# Editing an antibody interface on PurS

The antibody Fv in this study covered a mixed surface of PurS, a subunit of bacterial phosphoribosylformylglycinamidine synthase: several strands, the loops beside them and part of a helix. All structures and binding outcomes here came from computation, and none was measured.

Target sequence: MKVKVFVKLKEGVLDPQGQTILGSIGRMGYDFATEVRVGKFFEIEVKDKSCEKELEKISADLLSNPIIEEYSIEFVD

Starting Fv: VH: QVQLVQSGAEVKKPGASVKVSCKASGYTFTSTDMHWVRQAPGQGLEWIGKIDPHFDITHFNQKFEDRATLTVDRSTSTVYMELSSLRSEDTAVYYCAKSDFWGKTYWGQGTTVTVSS VL: DIQMTQSPSSLSASVGDRVTITCRTSGNIGNNLAWYQQKPGKAPKLLIYNAATLADAVPSRFSGSGSGTDYTLTISSLQPEDFATYYCQHRGYRSSTFGGGTKVEIK

Predicted complex (target, then binder):
Amino acid sequence: MKVKVFVKLKEGVLDPQGQTILGSIGRMGYDFATEVRVGKFFEIEVKDKSCEKELEKISADLLSNPIIEEYSIEFVD
Amino acid sequence: QVQLVQSGAEVKKPGASVKVSCKASGYTFTSTDMHWVRQAPGQGLEWIGKIDPHFDITHFNQKFEDRATLTVDRSTSTVYMELSSLRSEDTAVYYCAKSDFWGKTYWGQGTTVTVSS
Amino acid sequence: DIQMTQSPSSLSASVGDRVTITCRTSGNIGNNLAWYQQKPGKAPKLLIYNAATLADAVPSRFSGSGSGTDYTLTISSLQPEDFATYYCQHRGYRSSTFGGGTKVEIK
């Protein structure tokens, strides 16, 4: 069973990498993009869903910086 | 399937406190912030504050910082908003609200708080 | 905290009209701006976030534009279901502020 843990910056947090990418899209001559936010995700192989509480703790304490980031856990069948 | 279910209507006298609950379901409770917003009769929306339910990190509208308290009970996935030293102008509908990770928003049904002598 | 000045406070329009609502901020908010629609007795519904990103299931007649301190919500062809009050919101990390609202009425 596969789990995906997505991590991104909270609303209102400055994203310098996203701002740089947005600027580069504009310098390529494109105007369709209005915002770029950079995130990460982790693919984790697990035995079953019994680990849900442990995954919540890992996501909050290890995989993200809880001051400036938020996360989402998705179990993939 | 995300749901935000709030506690029932309250009638209070000036000087009292009110505590409104917001029970969350259908998502990982600690993964995103919870916001509180109010709306007085015939008035606009007013942001009260927010809480990160994993570490209890709070931010408030400066107007409410001295009177508002946000807490969580992680065992019941419930956020509480308490407003003290109530005045008649605090009469409003109080909402809990959140955005999920993918940008979709969810609002509680609202809790009417009436402050009258 | 950022101050939000929304205008007009109300407007009357006919079905099919182009409607423009503006929101001016007291400082640069970096496109951290949302637009909501609210009908009487209901919670607000998100229309636009990040100044110009259309929320899920929102009709394409709604659009957002602007940057820095000046933002605009446009309804390209007003429909009967669009008669509501509209709010802008600054979505900051440490704080948030709503605009005063714009009531859109028929006629």

H: and L: mark the binder's heavy and light chains, and unprefixed residues belong to the target. Numbering is sequential along each chain and follows no antibody scheme.

In the starting model, CDR-H3 lay against the strands, CDR-H1 met Glu56, Glu70 and Tyr71, and CDR-H2 reached Ala60, Asp61 and Pro66. H:Asp33 and H:Asp52 formed salt bridges with Lys10, while CDR-L3 met the loop from Glu11 to Val13. Each trial edited the best design so far and was compared with it.

## Trial 1: H:Phe55Ser, H:Phe101Tyr and L:Gly92Ser

Together these edits were predicted to be damaging. In CDR-H2, H:Ser55 lost phenylalanine's contact with Pro66, which H:His54 picked up. In CDR-H3, H:Tyr101 kept most strand contacts but left Glu70. L:Ser92 stayed peripheral, and CDR-L2 lost Thr34 and Glu35. No single edit could be blamed.

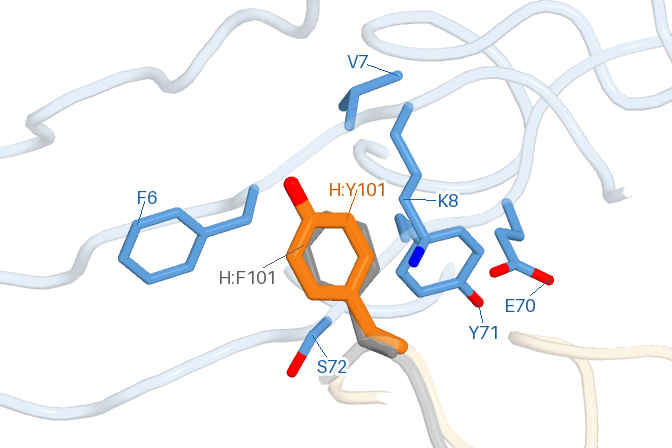
H:Phe101Tyr beside Phe6, Lys8, Glu70 and Tyr71, with the old side chain gray, the new one orange and target residues blue. These views use one predicted model apiece and draw its polar contacts as dashes; the text follows the consensus of the predictions, so the two can differ.

## Trial 2: H:Phe101Trp

Tryptophan was predicted to bind far worse, and the complex could not be modelled reliably. H:Phe101 had rested against Phe6, Val7, Lys8, Glu70, Tyr71 and Ser72, with a backbone hydrogen bond to Lys8. The larger double ring may not have fitted this enclosed site.

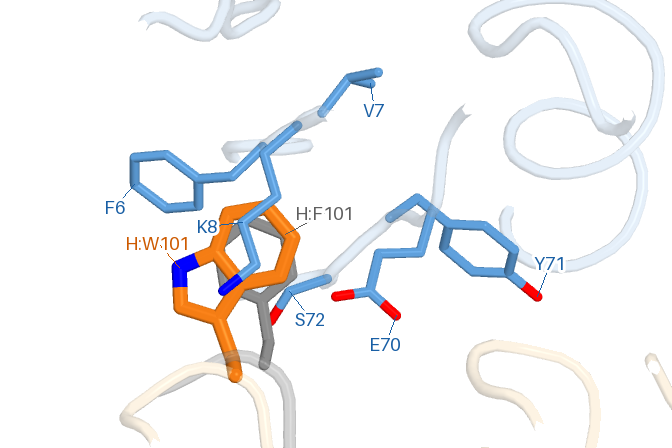
H:Phe101Trp with Phe6, Val7, Lys8, Glu70, Tyr71 and Ser72.

## Trial 3: H:Phe101Gln, H:Trp102Thr and L:Arg91His

This combination was predicted to be severely damaging, and its placement was uncertain. It removed both CDR-H3 rings that had touched Phe6, along with the CDR-L3 arginine paired with Glu11. Losing nonpolar surface and a salt bridge together was a plausible cause.

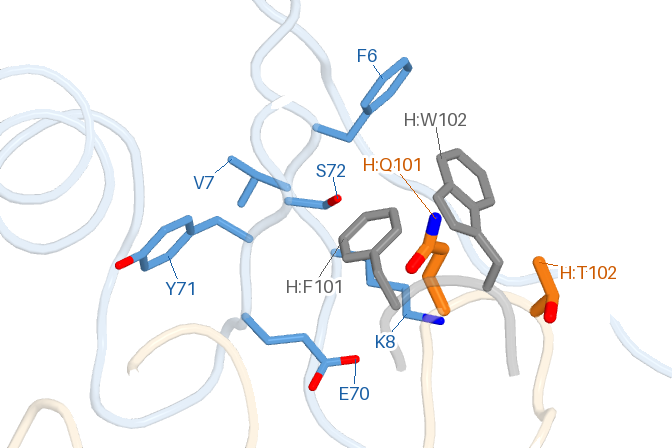
H:Phe101Gln and H:Trp102Thr near Phe6, Lys8 and Ser72, with the variant laid onto the earlier design's pose.

## Trial 4: H:Phe55Trp

The edit was predicted to be tolerated, with little change in binding. Tryptophan retained the Pro66 contact and also reached Asp61. The position apparently had room for bulk without rewarding it, and the starting design remained the best so far.

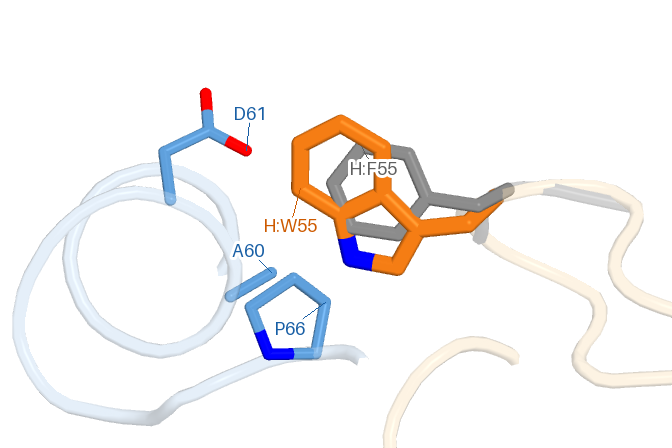
H:Phe55Trp beside Ala60, Asp61 and Pro66.

## Trial 5: H:Phe101Gly

With glycine, the Fv was predicted to bind worse. The backbone hydrogen bond to Lys8 survived, but the ring's strand contacts vanished, and H:His54 lost its hydrogen bond to Asp61. The backbone alone seemed unable to make up for an empty site.

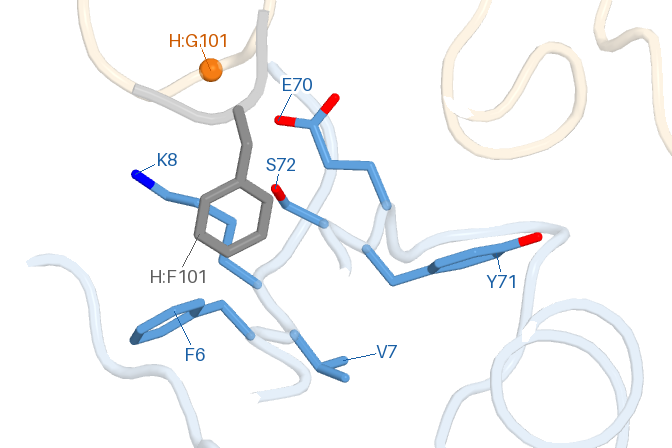
H:Phe101Gly with Phe6, Val7, Lys8, Glu70, Tyr71 and Ser72.

## Trial 6: H:Phe101Tyr

On its own, tyrosine was predicted to be damaging. It kept Phe6, Val7, Ser72 and the bond to Lys8 but lost Glu70 and Tyr71, while H:Asp33 moved against Lys10. The added hydroxyl may have shifted the ring in a site with little spare room.

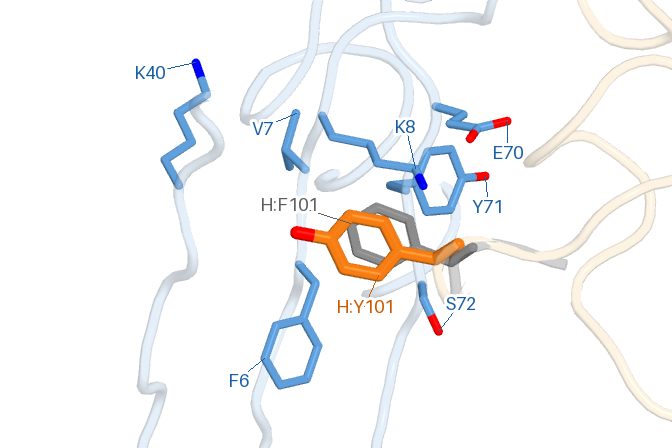
H:Phe101Tyr among Phe6, Lys8, Lys40, Glu70 and Tyr71.

## Trial 7: H:Phe55Asn

Asparagine was predicted to be advantageous, and this variant became the best design so far. Where phenylalanine had leaned on Pro66, the small amide only grazed Pro66 and Ile67. The contacts did not explain the gain, though a polar group may suit a partly exposed position.

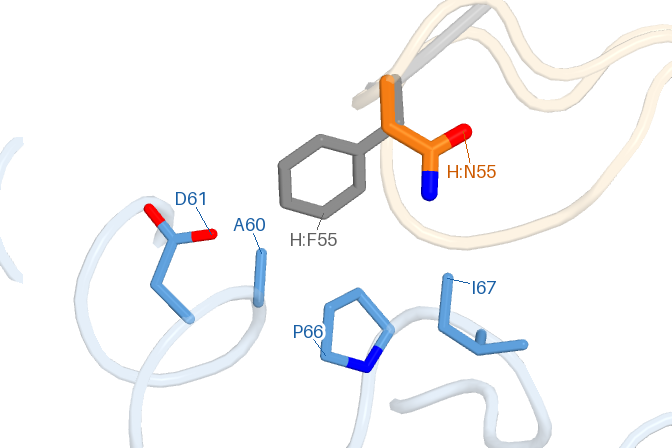
H:Phe55Asn near Ala60, Asp61, Pro66 and Ile67.

## Trial 8: H:His54Tyr

Predicted binding stayed about the same, and the edit was not kept. Like histidine, tyrosine touched Ala60 on the helix and hydrogen-bonded to Asp61, and it added packing against Asp61 and Pro66. Either polar ring seemed able to serve here.

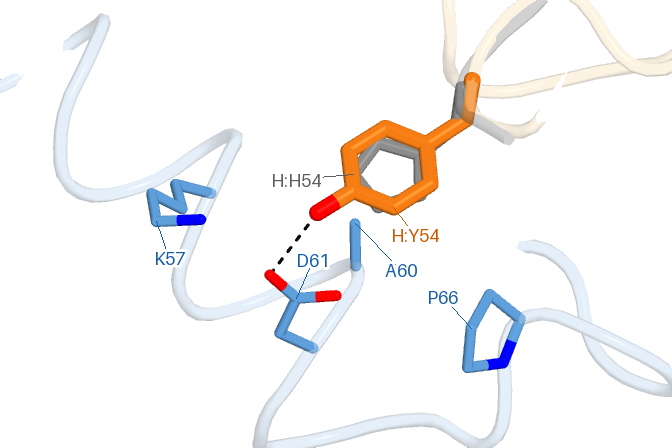
H:His54Tyr beside Lys57, Ala60, Asp61 and Pro66.

## Trial 9: H:Thr28Ala, H:Trp102Tyr and L:Asn50Thr

The variant was predicted to bind worse. H:Ala28 still met Glu56 and Tyr71, L:Thr50 still met Glu35, and H:His54 gained Pro66. H:Tyr102, however, only brushed Phe6, Ser72 and Glu74, whereas tryptophan had sat against Phe6. That looser contact was a possible cause, never tested alone.

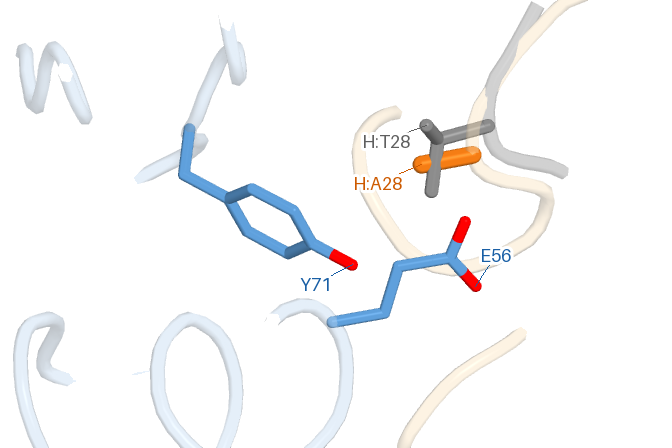
H:Thr28Ala with Glu56 and Tyr71.

## Trial 10: H:Asp33His, H:Phe101Leu and L:Tyr93Phe

These edits were predicted to be strongly damaging. H:His33 touched Lys10 and hydrogen-bonded to Glu70, but gave up the salt bridge. L:Phe93 stayed against Gly12 and Val13, yet lacked the hydroxyl that had bonded to the Ile67 backbone. H:Leu101 lost only Val7. The missing polar links may have mattered most.

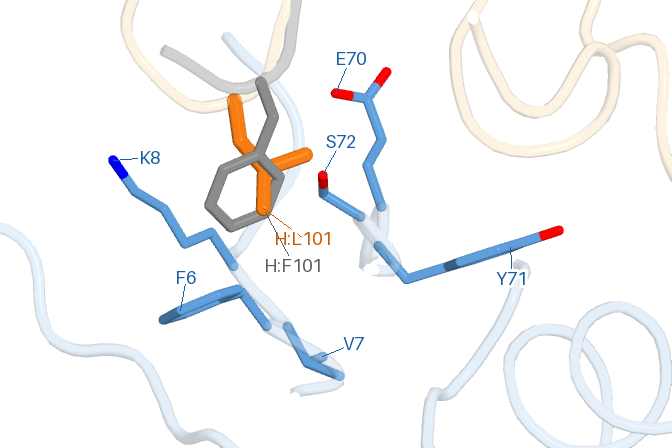
H:Phe101Leu with Phe6, Val7, Lys8, Glu70, Tyr71 and Ser72.

## Trial 11: H:Asp52Tyr

The Fv was predicted to bind better, so this edit was carried forward alongside H:Asn55. Tyrosine traded a salt bridge with Lys10 for packing against Lys10 and Pro66, and H:Ser31 gained a backbone-to-backbone hydrogen bond with Tyr71. A ring can cover the nonpolar stem of lysine, and with H:Asp33 still supplying a charge, that was probably the more useful role.

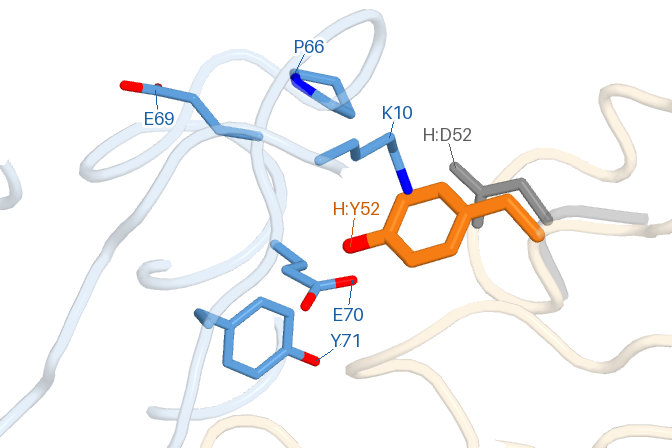
H:Asp52Tyr among Lys10, Pro66, Glu69, Glu70 and Tyr71.

## Trial 12: H:Tyr52Lys, H:His54Phe and L:Arg91Leu

Much worse binding was predicted, and no dependable arrangement of the complex emerged. The edits put a positive charge where tyrosine had met Lys10, removed the side chain that bonded to Asp61, and took away the charged partner of Glu11. Any of these could have contributed.

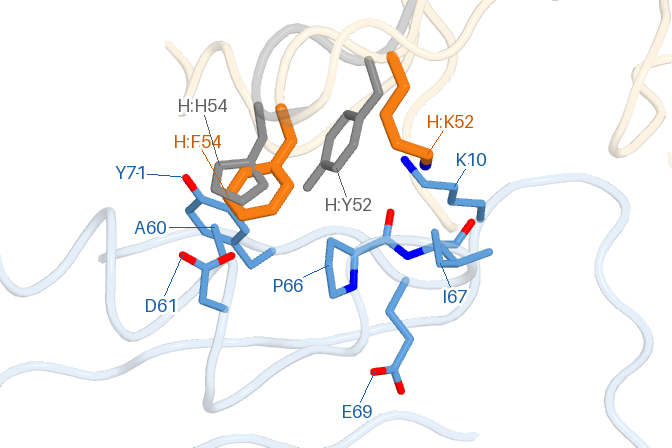
H:His54Phe and H:Tyr52Lys near Lys10, Asp61 and Pro66, with the variant laid onto the earlier design's pose.

## Trial 13: H:Tyr52Ile, H:Asn55Asp and L:Tyr93Ser

The set was predicted to be highly damaging. H:Ile52 touched Pro66 and Ile67 but left Lys10. H:Asp55 lost a hydrogen bond that asparagine had by then formed with the Pro66 backbone. L:Ser93 lost both Lys10 and the Ile67 bond. H:Asp33 and H:His54 gained some packing, but H:Lys50 now lay close to Lys10, suggesting repulsion as well as lost cover.

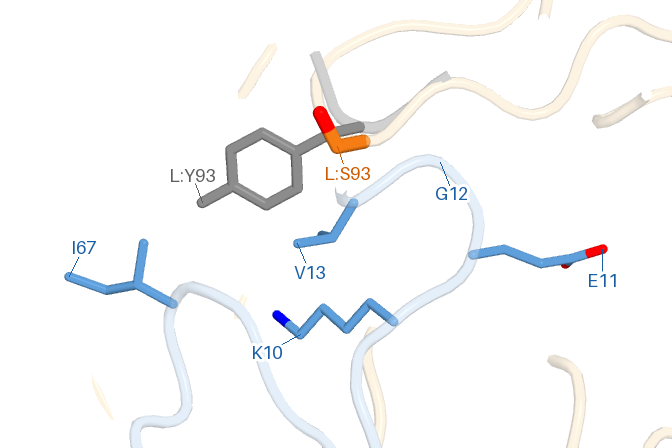
L:Tyr93Ser with Lys10, Glu11, Gly12, Val13 and Ile67.

## Trial 14: H:Ser31Ile, H:Phe101Leu and L:Arg91Ser

This variant was predicted to bind far worse and could not be placed with confidence. A branched side chain replaced the small CDR-H1 serine beside Tyr71, leucine replaced the ring on the strands, and Glu11 lost its arginine partner. Their separate effects remained unknown.

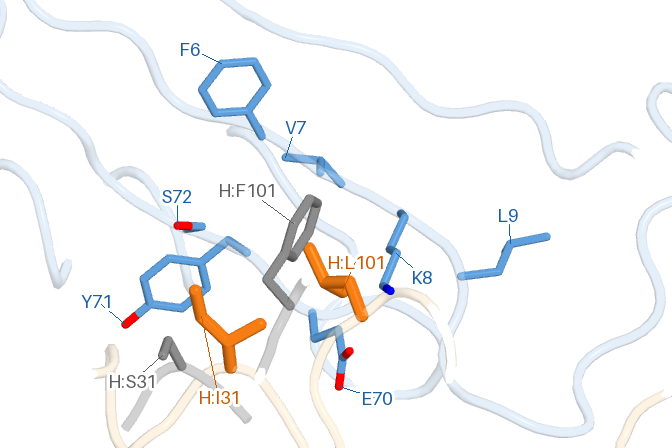
H:Phe101Leu and H:Ser31Ile near Phe6, Lys8 and Tyr71, with the variant laid onto the earlier design's pose.

## Trial 15: H:Ser31Tyr

This single edit was predicted to be severely damaging. Tyrosine touched Ala60 and Tyr71 but lost the backbone bond to Tyr71. Although H:Thr28 gained a hydrogen bond to Glu56, it and H:Thr30 lost Tyr71, and H:Thr32 lost Glu70. The bulky ring probably pushed CDR-H1 away from the strand.

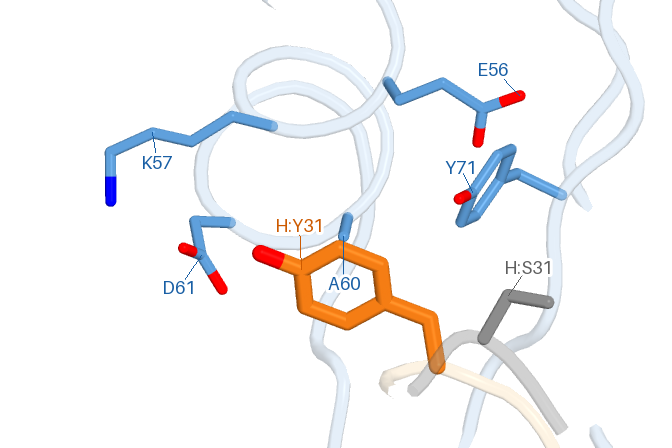
H:Ser31Tyr near Glu56, Ala60 and Tyr71, with the old binder laid onto the new pose.

## Trial 16: L:Thr53Ala

Alanine was predicted to be tolerated, without a gain, and was not retained. Both side chains at this CDR-L2 position merely skimmed Thr34, so the hydroxyl probably contributed little.

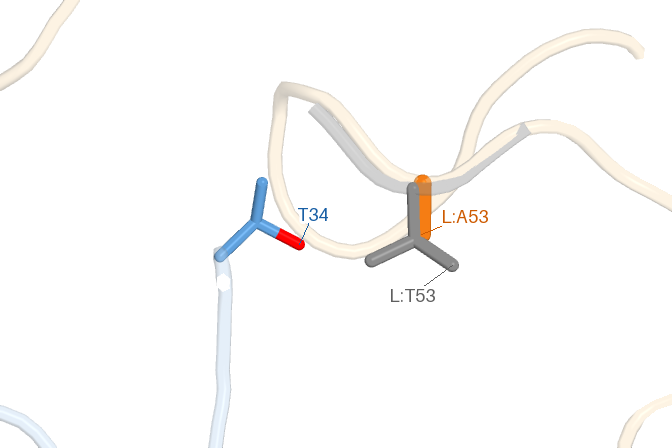
L:Thr53Ala beside Thr34.

## Trial 17: L:Asn32Thr

The prediction was essentially unchanged, and the best design so far stood. In CDR-L1, threonine made the same faint contact with Gly12 as asparagine, as might be expected for similar polar residues at the rim.

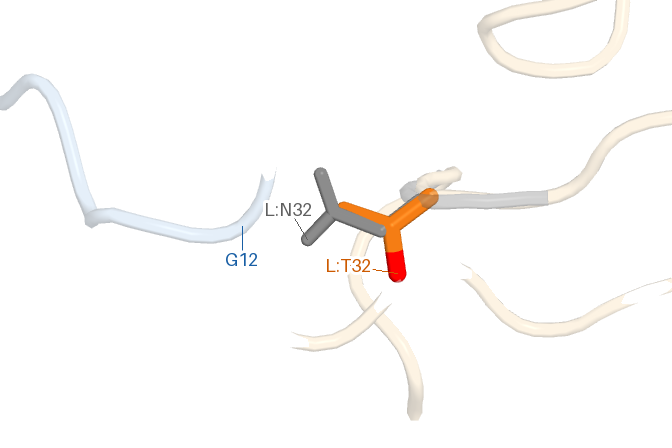
L:Asn32Thr beside Gly12.

## Trial 18: H:His54Tyr, H:Ile57Leu and H:Phe101Leu

Together these edits were predicted to be advantageous, and all were kept. H:Tyr54 preserved the Asp61 bond and reached Pro66, H:Leu57 firmed up a faint contact with Ile67, and H:Leu101 held every strand contact except Val7. H:Asp33 gained a backbone hydrogen bond to Glu70, while H:Asn55 lost its bond to Pro66. H:His54Tyr alone had been neutral in an earlier design, and neither leucine was tested alone, so the gain belonged to the combination.

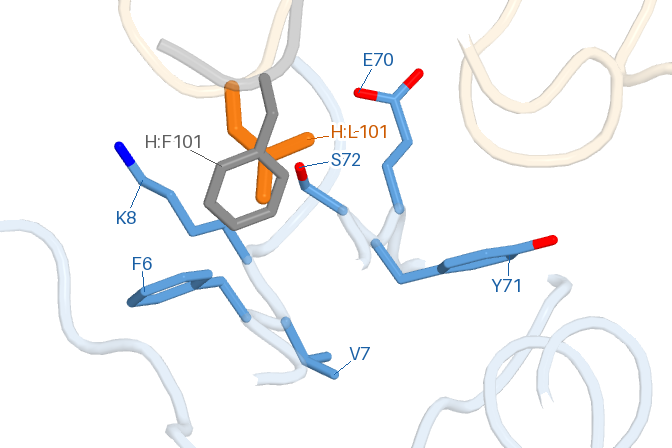
H:Phe101Leu among Phe6, Val7, Lys8, Glu70, Tyr71 and Ser72.

## The final design

The best design overall carried H:Asp52Tyr, H:His54Tyr, H:Phe55Asn, H:Ile57Leu and H:Phe101Leu. It was predicted to bind far better than the start, with a confidently modelled interface.

Final Fv: VH: QVQLVQSGAEVKKPGASVKVSCKASGYTFTSTDMHWVRQAPGQGLEWIGKIYPYNDLTHFNQKFEDRATLTVDRSTSTVYMELSSLRSEDTAVYYCAKSDLWGKTYWGQGTTVTVSS VL: DIQMTQSPSSLSASVGDRVTITCRTSGNIGNNLAWYQQKPGKAPKLLIYNAATLADAVPSRFSGSGSGTDYTLTISSLQPEDFATYYCQHRGYRSSTFGGGTKVEIK

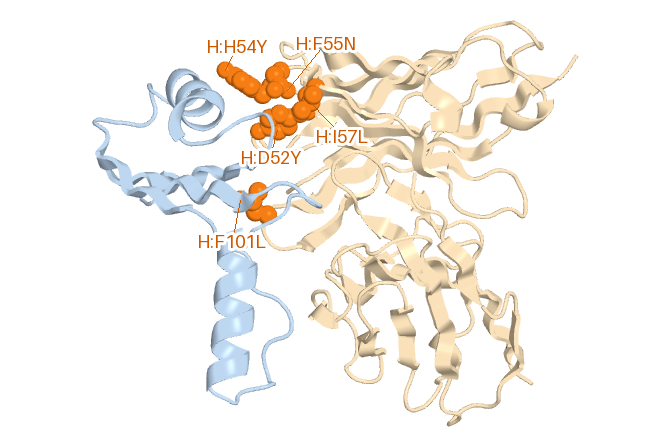
The final complex, with the target pale blue, the binder pale orange and side chains that differ from the start as orange spheres.

## What this target wanted from a binder

On the strands, the predictions favored a medium-sized nonpolar side chain at H:101: phenylalanine, or leucine in the final combination. Glycine and tyrosine were disfavored, tryptophan strongly so. H:Trp102 remained against Phe6. Beside Tyr71, the models favored a small serine at H:31, which let the backbones meet, over a bulky ring.

Around Lys10 and Pro66, they favored tyrosine at H:52, with H:Asp33 providing the salt bridge. H:54 suited a ring able to hydrogen-bond to Asp61, H:55 did best with asparagine, and H:Leu57 supplied nonpolar contact with Ile67.

On the light chain, L:Arg91 paired with Glu11, and L:Tyr93 covered Gly12 and Val13 while bonding to the Ile67 backbone. Every variant replacing either of these, or H:Asp33, was predicted to bind far worse, though always with other edits present. L:32 and L:53 tolerated modest changes. Overall, the predictions favored keeping those polar links, building contact through CDR-H2, and avoiding extra bulk at H:31 and H:101.